# Side-chain choices in a minibinder against phosphoheptose isomerase

The target was bacterial phosphoheptose isomerase.

Target sequence: MQNKVIAFDLDDVLCYRTSNEGDIEKYKSCKPIKSMINILNKCKSKGYKIIIYTSRGMTVFKGNRDLIYDNLFDITTRQLREWGVNYDQLIMGKVHYDLLIDDKALNNLQIKSLSDVDIFLNDIKAQ

Starting minibinder sequence: MRLLDQARQGLAEARSAGGLYSDDDLDFLRDVVAQVAIANDDRDEDAQILVRHLNRRMERVAQ

The predicted pose of the binder on its target:
Amino acid sequence: MQNKVIAFDLDDVLCYRTSNEGDIEKYKSCKPIKSMINILNKCKSKGYKIIIYTSRGMTVFKGNRDLIYDNLFDITTRQLREWGVNYDQLIMGKVHYDLLIDDKALNNLQIKSLSDVDIFLNDIKAQ
Amino acid sequence: MRLLDQARQGLAEARSAGGLYSDDDLDFLRDVVAQVAIANDDRDEDAQILVRHLNRRMERVAQ
């Protein structure tokens, strides 16, 4: 279990926006989703490596990852710290998509507890 | 380890700079060091970006 890696999306998974105004300022309006943060922290405590993988800034900075980190890394890491998210890495530069079809994906609305994560991870190994 | 040495050196310099760096600046530098340490690979693209960002931040503060 120690060498397994879980990537969590940020917006609409660990937090939600209360305003859409401003290309960068909208992220300052975010409030935490405590139930999902608790599940993430349990995953971390179990020994999983936790990556936060976000598309923040991909539209306004047109995919320029240097500009994304320069403008959004501080705000994002401050929020994760304030919300008590125990992650290992923040990776910025996730592409935008409307739908992800993948063999290693679980919709956050299907996750009620740590056991849902564990069951999924066991199922992908069986395939 | 060269990216990690650069990041650690930057944090050490910022800590010794007599209040020139804000608490937010120091938090940022610590976050960079932590992520570069976990990557532990000078070829890691995110680590390279973070160290460039660290260097630019320190140049802006020092001028």

All complexes were modeled, and the binding outcomes drawn from them were predictions rather than measurements.

## Helix 3 and its neighbor, helix 2

The first mutant combined Arg52Leu and Arg60Tyr in the binder's helix 3, and computed binding went down sharply from that of the starting design. Arg52 had formed a salt bridge with target Asp66, which leucine cannot do, while Arg60 had no consistent partner. The mutant could not be placed reliably on the target, so the lost charge pair was only a plausible cause. The starting design remained the incumbent, the best design so far.

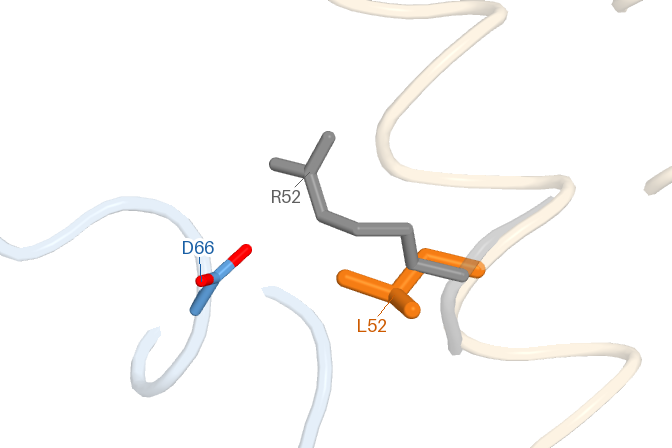
Arg52Leu beside target Asp66, with the old side chain in gray, the new one in orange and the target in blue. In every panel, a dashed line is a polar contact in that particular model; a bond that most other predictions lack is treated as absent in the text.

Pairing Leu50Pro with Arg60Tyr was predicted to be very harmful. Leu50, in helix 3, had rested against the aromatic rings of target Tyr69 and Phe73. No dependable complex emerged, but proline lacks the backbone NH that a helix needs and may have distorted this segment as well as removing the packing.

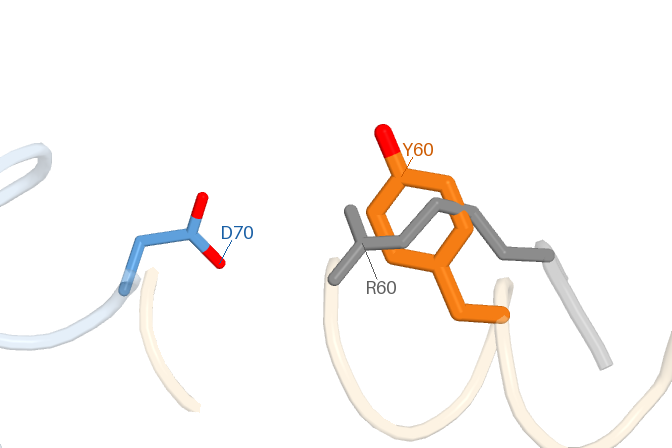
Arg60Tyr near target Asp70, with the mutant superimposed on the earlier design's pose.

With Phe28His in helix 2 and Arg56Met in helix 3, predicted binding was essentially unchanged. Phe28 had lain against target Phe73 and Asp74, whereas histidine met Asp74 and Arg78 and hydrogen-bonded to Thr77. Met56 gave up the arginine's salt bridge to target Asp66. Nearby, binder Val32 and His53 replaced Asp31 and Gln35 against target Phe73. Gains and losses may have balanced, and neither mutation was kept.

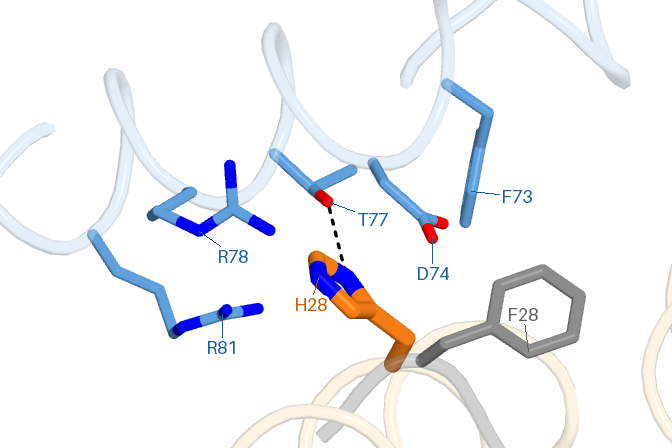
Phe28His among target Phe73, Asp74, Thr77, Arg78 and Arg81.

The Leu50Met and Arg52Thr mutant came out far behind in the prediction. Methionine put a more flexible chain where leucine had met target Tyr69 and Phe73, and threonine could not replace the salt bridge to target Asp66. Either could have mattered, and the modeled complex was too uncertain to say which.

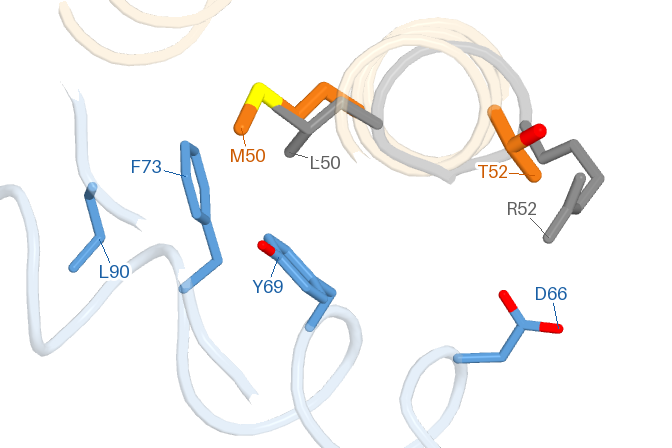
Leu50Met and Arg52Thr with target Asp66, Tyr69, Phe73 and Leu90.

Asp31Tyr in helix 2, together with His53Arg in helix 3, was predicted to impair binding. Asp31 had touched target Phe73, hydrogen-bonded to Thr77 and paired with Arg81, while His53 had hydrogen-bonded to target Asp70 and the Tyr69 backbone. The new contacts could not be established. Tyrosine removed a complementary charge, and both larger side chains may have been hard to accommodate.

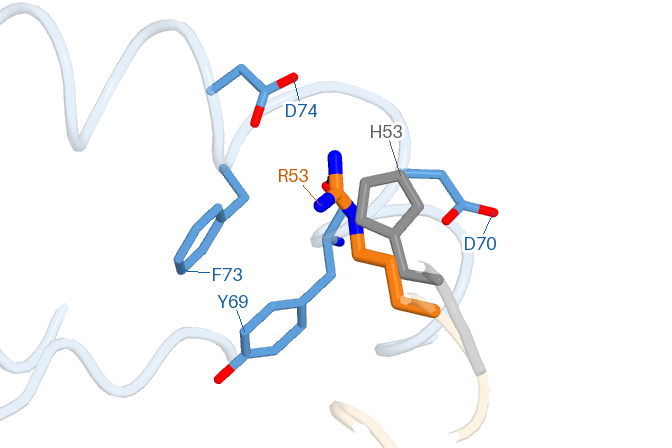
His53Arg with target Tyr69, Asp70, Phe73 and Asp74.

## Between the target's strand and helix

Ile38Val in helix 2 and Asp46Asn in helix 3 came next, and computed binding went up substantially. The smaller valine kept isoleucine's contacts with target Asp88 and Gln89 and added target Lys49. Asp46 had formed a salt bridge with target Arg65 and a hydrogen bond with Tyr69. The neutral asparagine hydrogen-bonded to Arg65, left Tyr69 and stayed against target Ile91.

Binder His53 also settled against target Tyr69 and Phe73, suggesting that these modest changes let helix 3 sit better. Neither mutation was tested alone, and both were carried forward in the new incumbent.

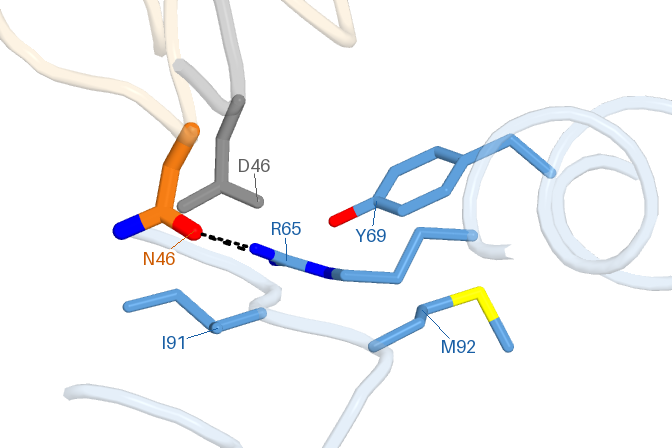
Asp46Asn with target Arg65, Tyr69, Ile91 and Met92.

Adding Ile49Thr and Arg56Leu to helix 3 greatly reduced predicted binding. In the incumbent, Ile49 leaned on target Arg65 and Tyr69, and Arg56 formed salt bridges with target Asp66 and Asp70. The mutant gave no trustworthy arrangement. Because Arg56Met had been tolerated, suspicion fell on the smaller, more polar Thr49, although Arg56 had become more engaged since that earlier test.

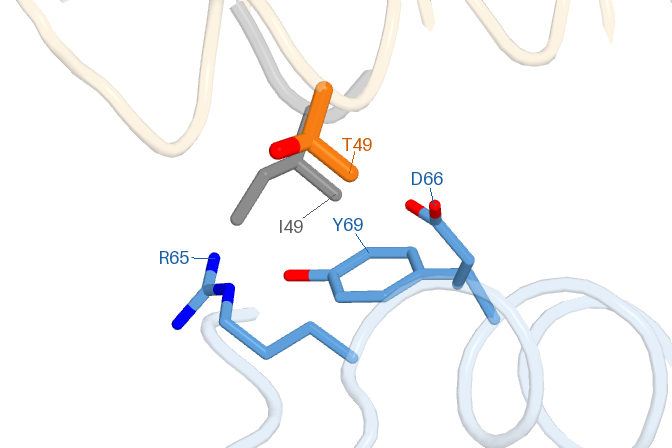
Ile49Thr with target Arg65, Asp66 and Tyr69.

Gln35Tyr with His53Lys was predicted to be strongly harmful. Gln35 had reached from helix 2 to hydrogen-bond with the backbone of Leu90 in the target's strand, whereas tyrosine kept only the contact with target Gln89. Lys53 lay against target Tyr69 and Asp70 but lacked histidine's hydrogen bonds and its contact with Phe73. The lost hydrogen bonds offered a likely explanation, and placing a positive charge near Asp70 did not by itself produce a salt bridge.

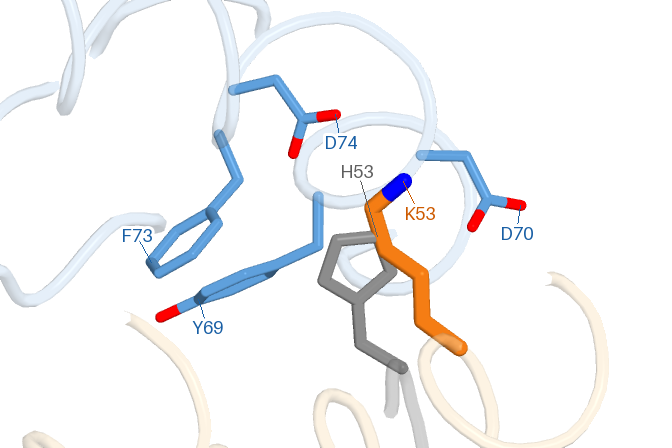
His53Lys with target Tyr69, Asp70, Phe73 and Asp74.

## Along the target's acidic and aromatic face

Computed binding went down steeply with Glu45Asp and His53Glu. Binder position 45, in helix 3, only grazed target Arg65 with either acid. Glu53 lost histidine's hydrogen bonds and brought a negative charge close to target Asp70, which also lost its salt bridge to binder Arg56. Repulsion probably contributed, even though binder Arg60 now paired with Asp70.

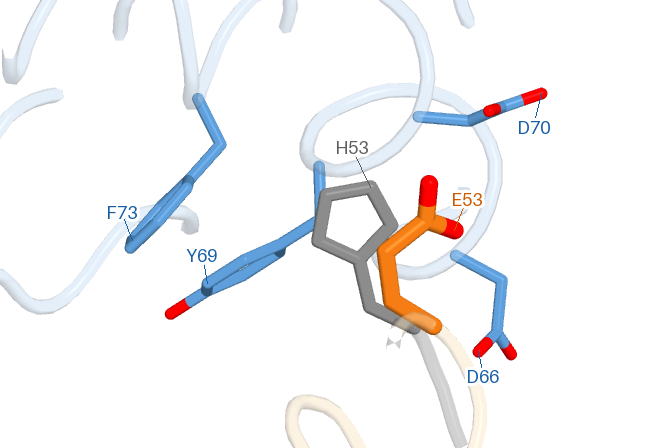
His53Glu with target Asp66, Tyr69, Asp70 and Phe73.

A mutant carrying Leu50Phe and Arg60Tyr came out far behind the incumbent in the prediction. Arg60 had only brushed target Asp70, so it had little contact to lose. Phenylalanine may have been too bulky for leucine's place against target Tyr69 and Phe73. However, no reliable complex supported that idea, and Arg60Tyr, present in earlier poor mutants too, could not be cleared.

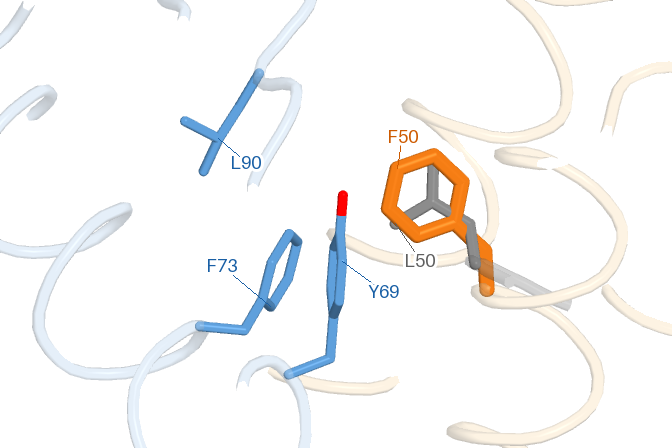
Leu50Phe with target Tyr69, Phe73 and Leu90.

For Glu45Tyr with Leu50Ile, predicted binding was reduced. Tyr45 remained at the fringe of target Arg65, as glutamate had been. Ile50 kept the contact with target Tyr69 but lost Phe73. Isoleucine matches leucine in size but branches closer to the backbone, which suggested that shape mattered here along with hydrophobicity.

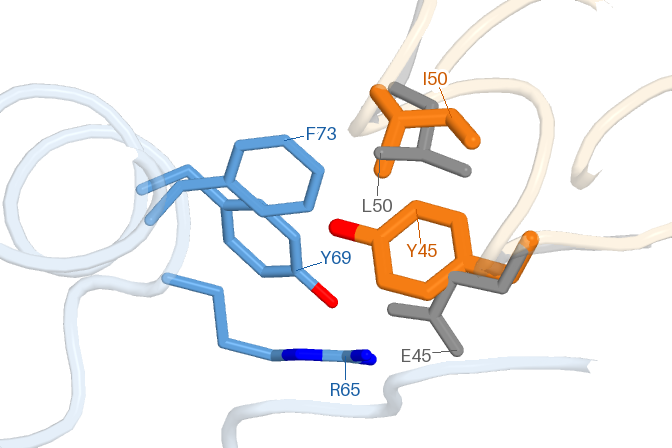
Leu50Ile and Glu45Tyr with target Arg65, Tyr69 and Phe73.

## The strand and its adjoining loop

Gln35Asp and Arg57Lys together were predicted to impair binding severely. Lys57, in helix 3, preserved the salt bridge to target Asp74. The shorter Asp35 lost the hydrogen bond to the target's Leu90 backbone and merely skimmed Phe73 and the stretch from Tyr87 to Leu90. Position 35 was therefore the likelier cause: as with tyrosine earlier, glutamine's amide was missing.

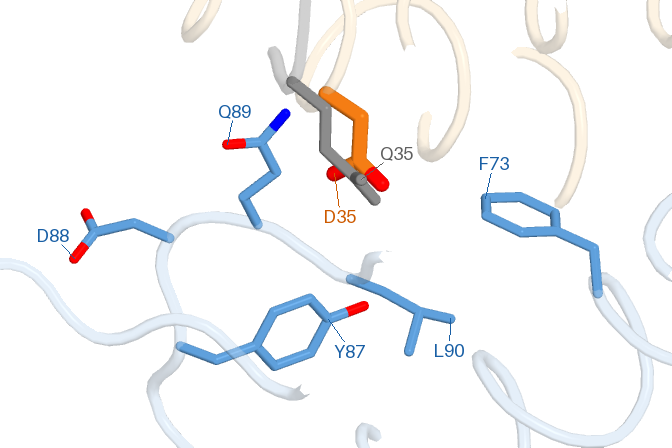
Gln35Asp with target Phe73, Tyr87, Asp88, Gln89 and Leu90.

With Val38Thr and Asn46Ala, computed binding went down. Threonine, shaped like valine but polar, hydrogen-bonded to target Gln89 while losing target Lys49 and Asp88. Alanine touched target Tyr69 but gave up asparagine's hydrogen bond to Arg65 and its packing against Ile91. The new interactions apparently did not make up for the old ones.

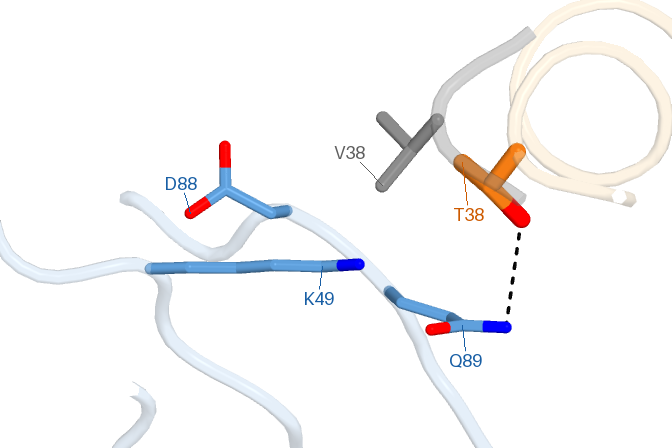
Val38Thr with target Lys49, Asp88 and Gln89.

At the same positions, Val38Ser and Asn46Ile were predicted to be highly harmful. The mutant's placement was uncertain, leaving only chemical inference. Serine offered less nonpolar surface to target Asp88 and Gln89, and isoleucine's side chain could not hydrogen-bond to target Arg65.

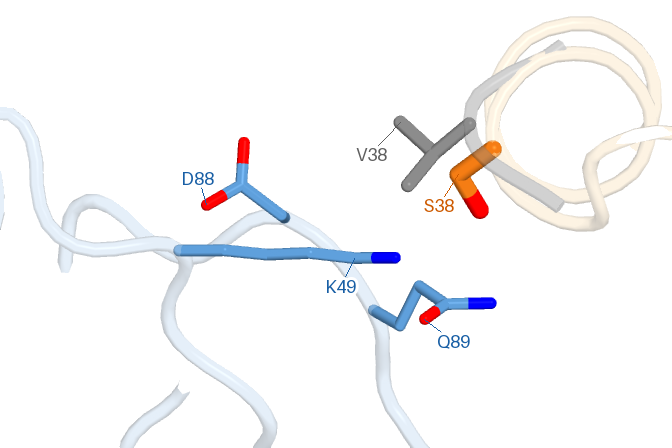
Val38Ser near target Lys49, Asp88 and Gln89, with the mutant superimposed on the earlier design's pose.

## Around target Tyr69 and Asp70

Leu11Tyr in helix 1 was combined with His53Ser, and predicted binding was greatly improved. Neither leucine nor tyrosine at position 11 made lasting contact with the target. Ser53 kept a hydrogen bond to target Asp70 while giving up histidine's contacts with Tyr69 and Phe73. On helix 2, binder Phe28 regained target Asp74 and binder Asp31 regained target Phe73.

A small polar residue may have allowed a closer fit than the long, charged ones tried at position 53, or Tyr11 may have affected the binder's fold. The contacts did not settle the matter. Both mutations passed into the new incumbent.

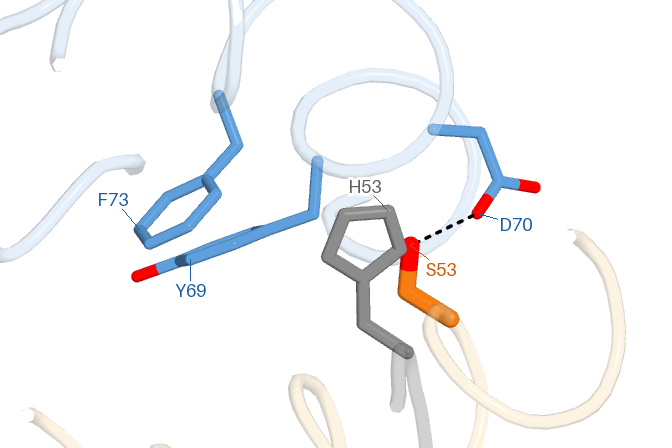
His53Ser with target Tyr69, Asp70 and Phe73.

Against that incumbent, Asn46His with Leu50Ala came out behind in the prediction. His46 stayed against target Ile91 but lost the hydrogen bond to Arg65. Ala50 touched target Tyr69 without reaching Phe73, as Ile50 had done. Either loss could have accounted for the decline, and the incumbent stood.

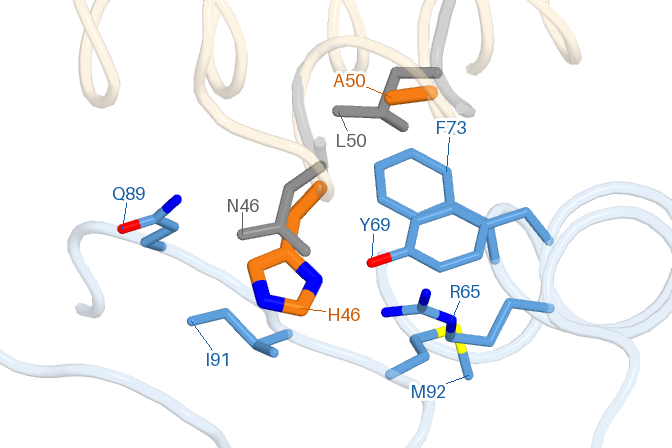
Asn46His and Leu50Ala with target Arg65, Tyr69, Phe73 and Ile91.

## The whole interface

The best design carried Leu11Tyr, Ile38Val, Asp46Asn and His53Ser. It came out far ahead of the starting design in the prediction, and its interface was modeled with confidence.

Final sequence: MRLLDQARQGYAEARSAGGLYSDDDLDFLRDVVAQVAVANDDRDENAQILVRSLNRRMERVAQ

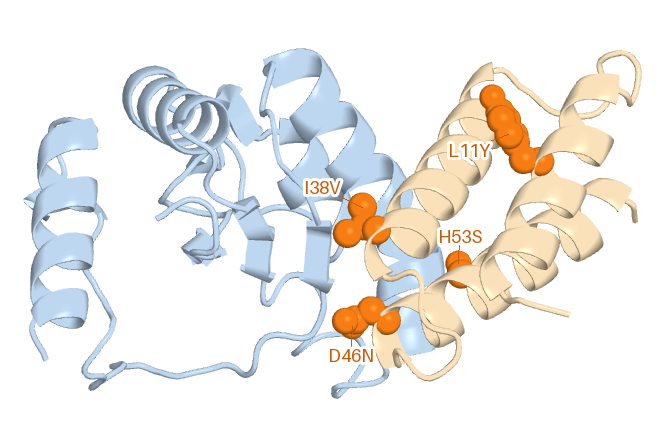
The final complex, with the target in pale blue, the binder in pale orange and the side chains that differ from the start as orange spheres.

Because mutations always came in pairs, preferences at single positions remained inferences. The predictions favored a nonpolar center, with binder Ile49 and Leu50 against target Tyr69, and binder Phe28, Val32 and Leu50 against target Phe73. Along the target's strand, they favored binder Gln35 for backbone hydrogen bonds, a compact Val38 against target Gln89, and a neutral amide at position 46 between target Arg65 and Ile91. A small hydrogen-bonding residue at position 53 appeared to suit target Asp70.

Complementary charges surrounded this center. Binder Arg52, Arg56 and Arg57 faced the target's Asp66, Asp70 and Asp74, while binder Asp24, Asp31 and Glu45 paired with target Arg78, Arg81 and Arg65, respectively. Binder Arg30 near target Arg81 was a tolerated mismatch.

The predictions disfavored mutants that replaced Leu50 or Gln35, removed the charge at 52, made 38 or 49 polar, or lost the bond from position 46 to target Arg65. They also went against those with tyrosine at 31 or 60, or a long side chain of either charge at 53.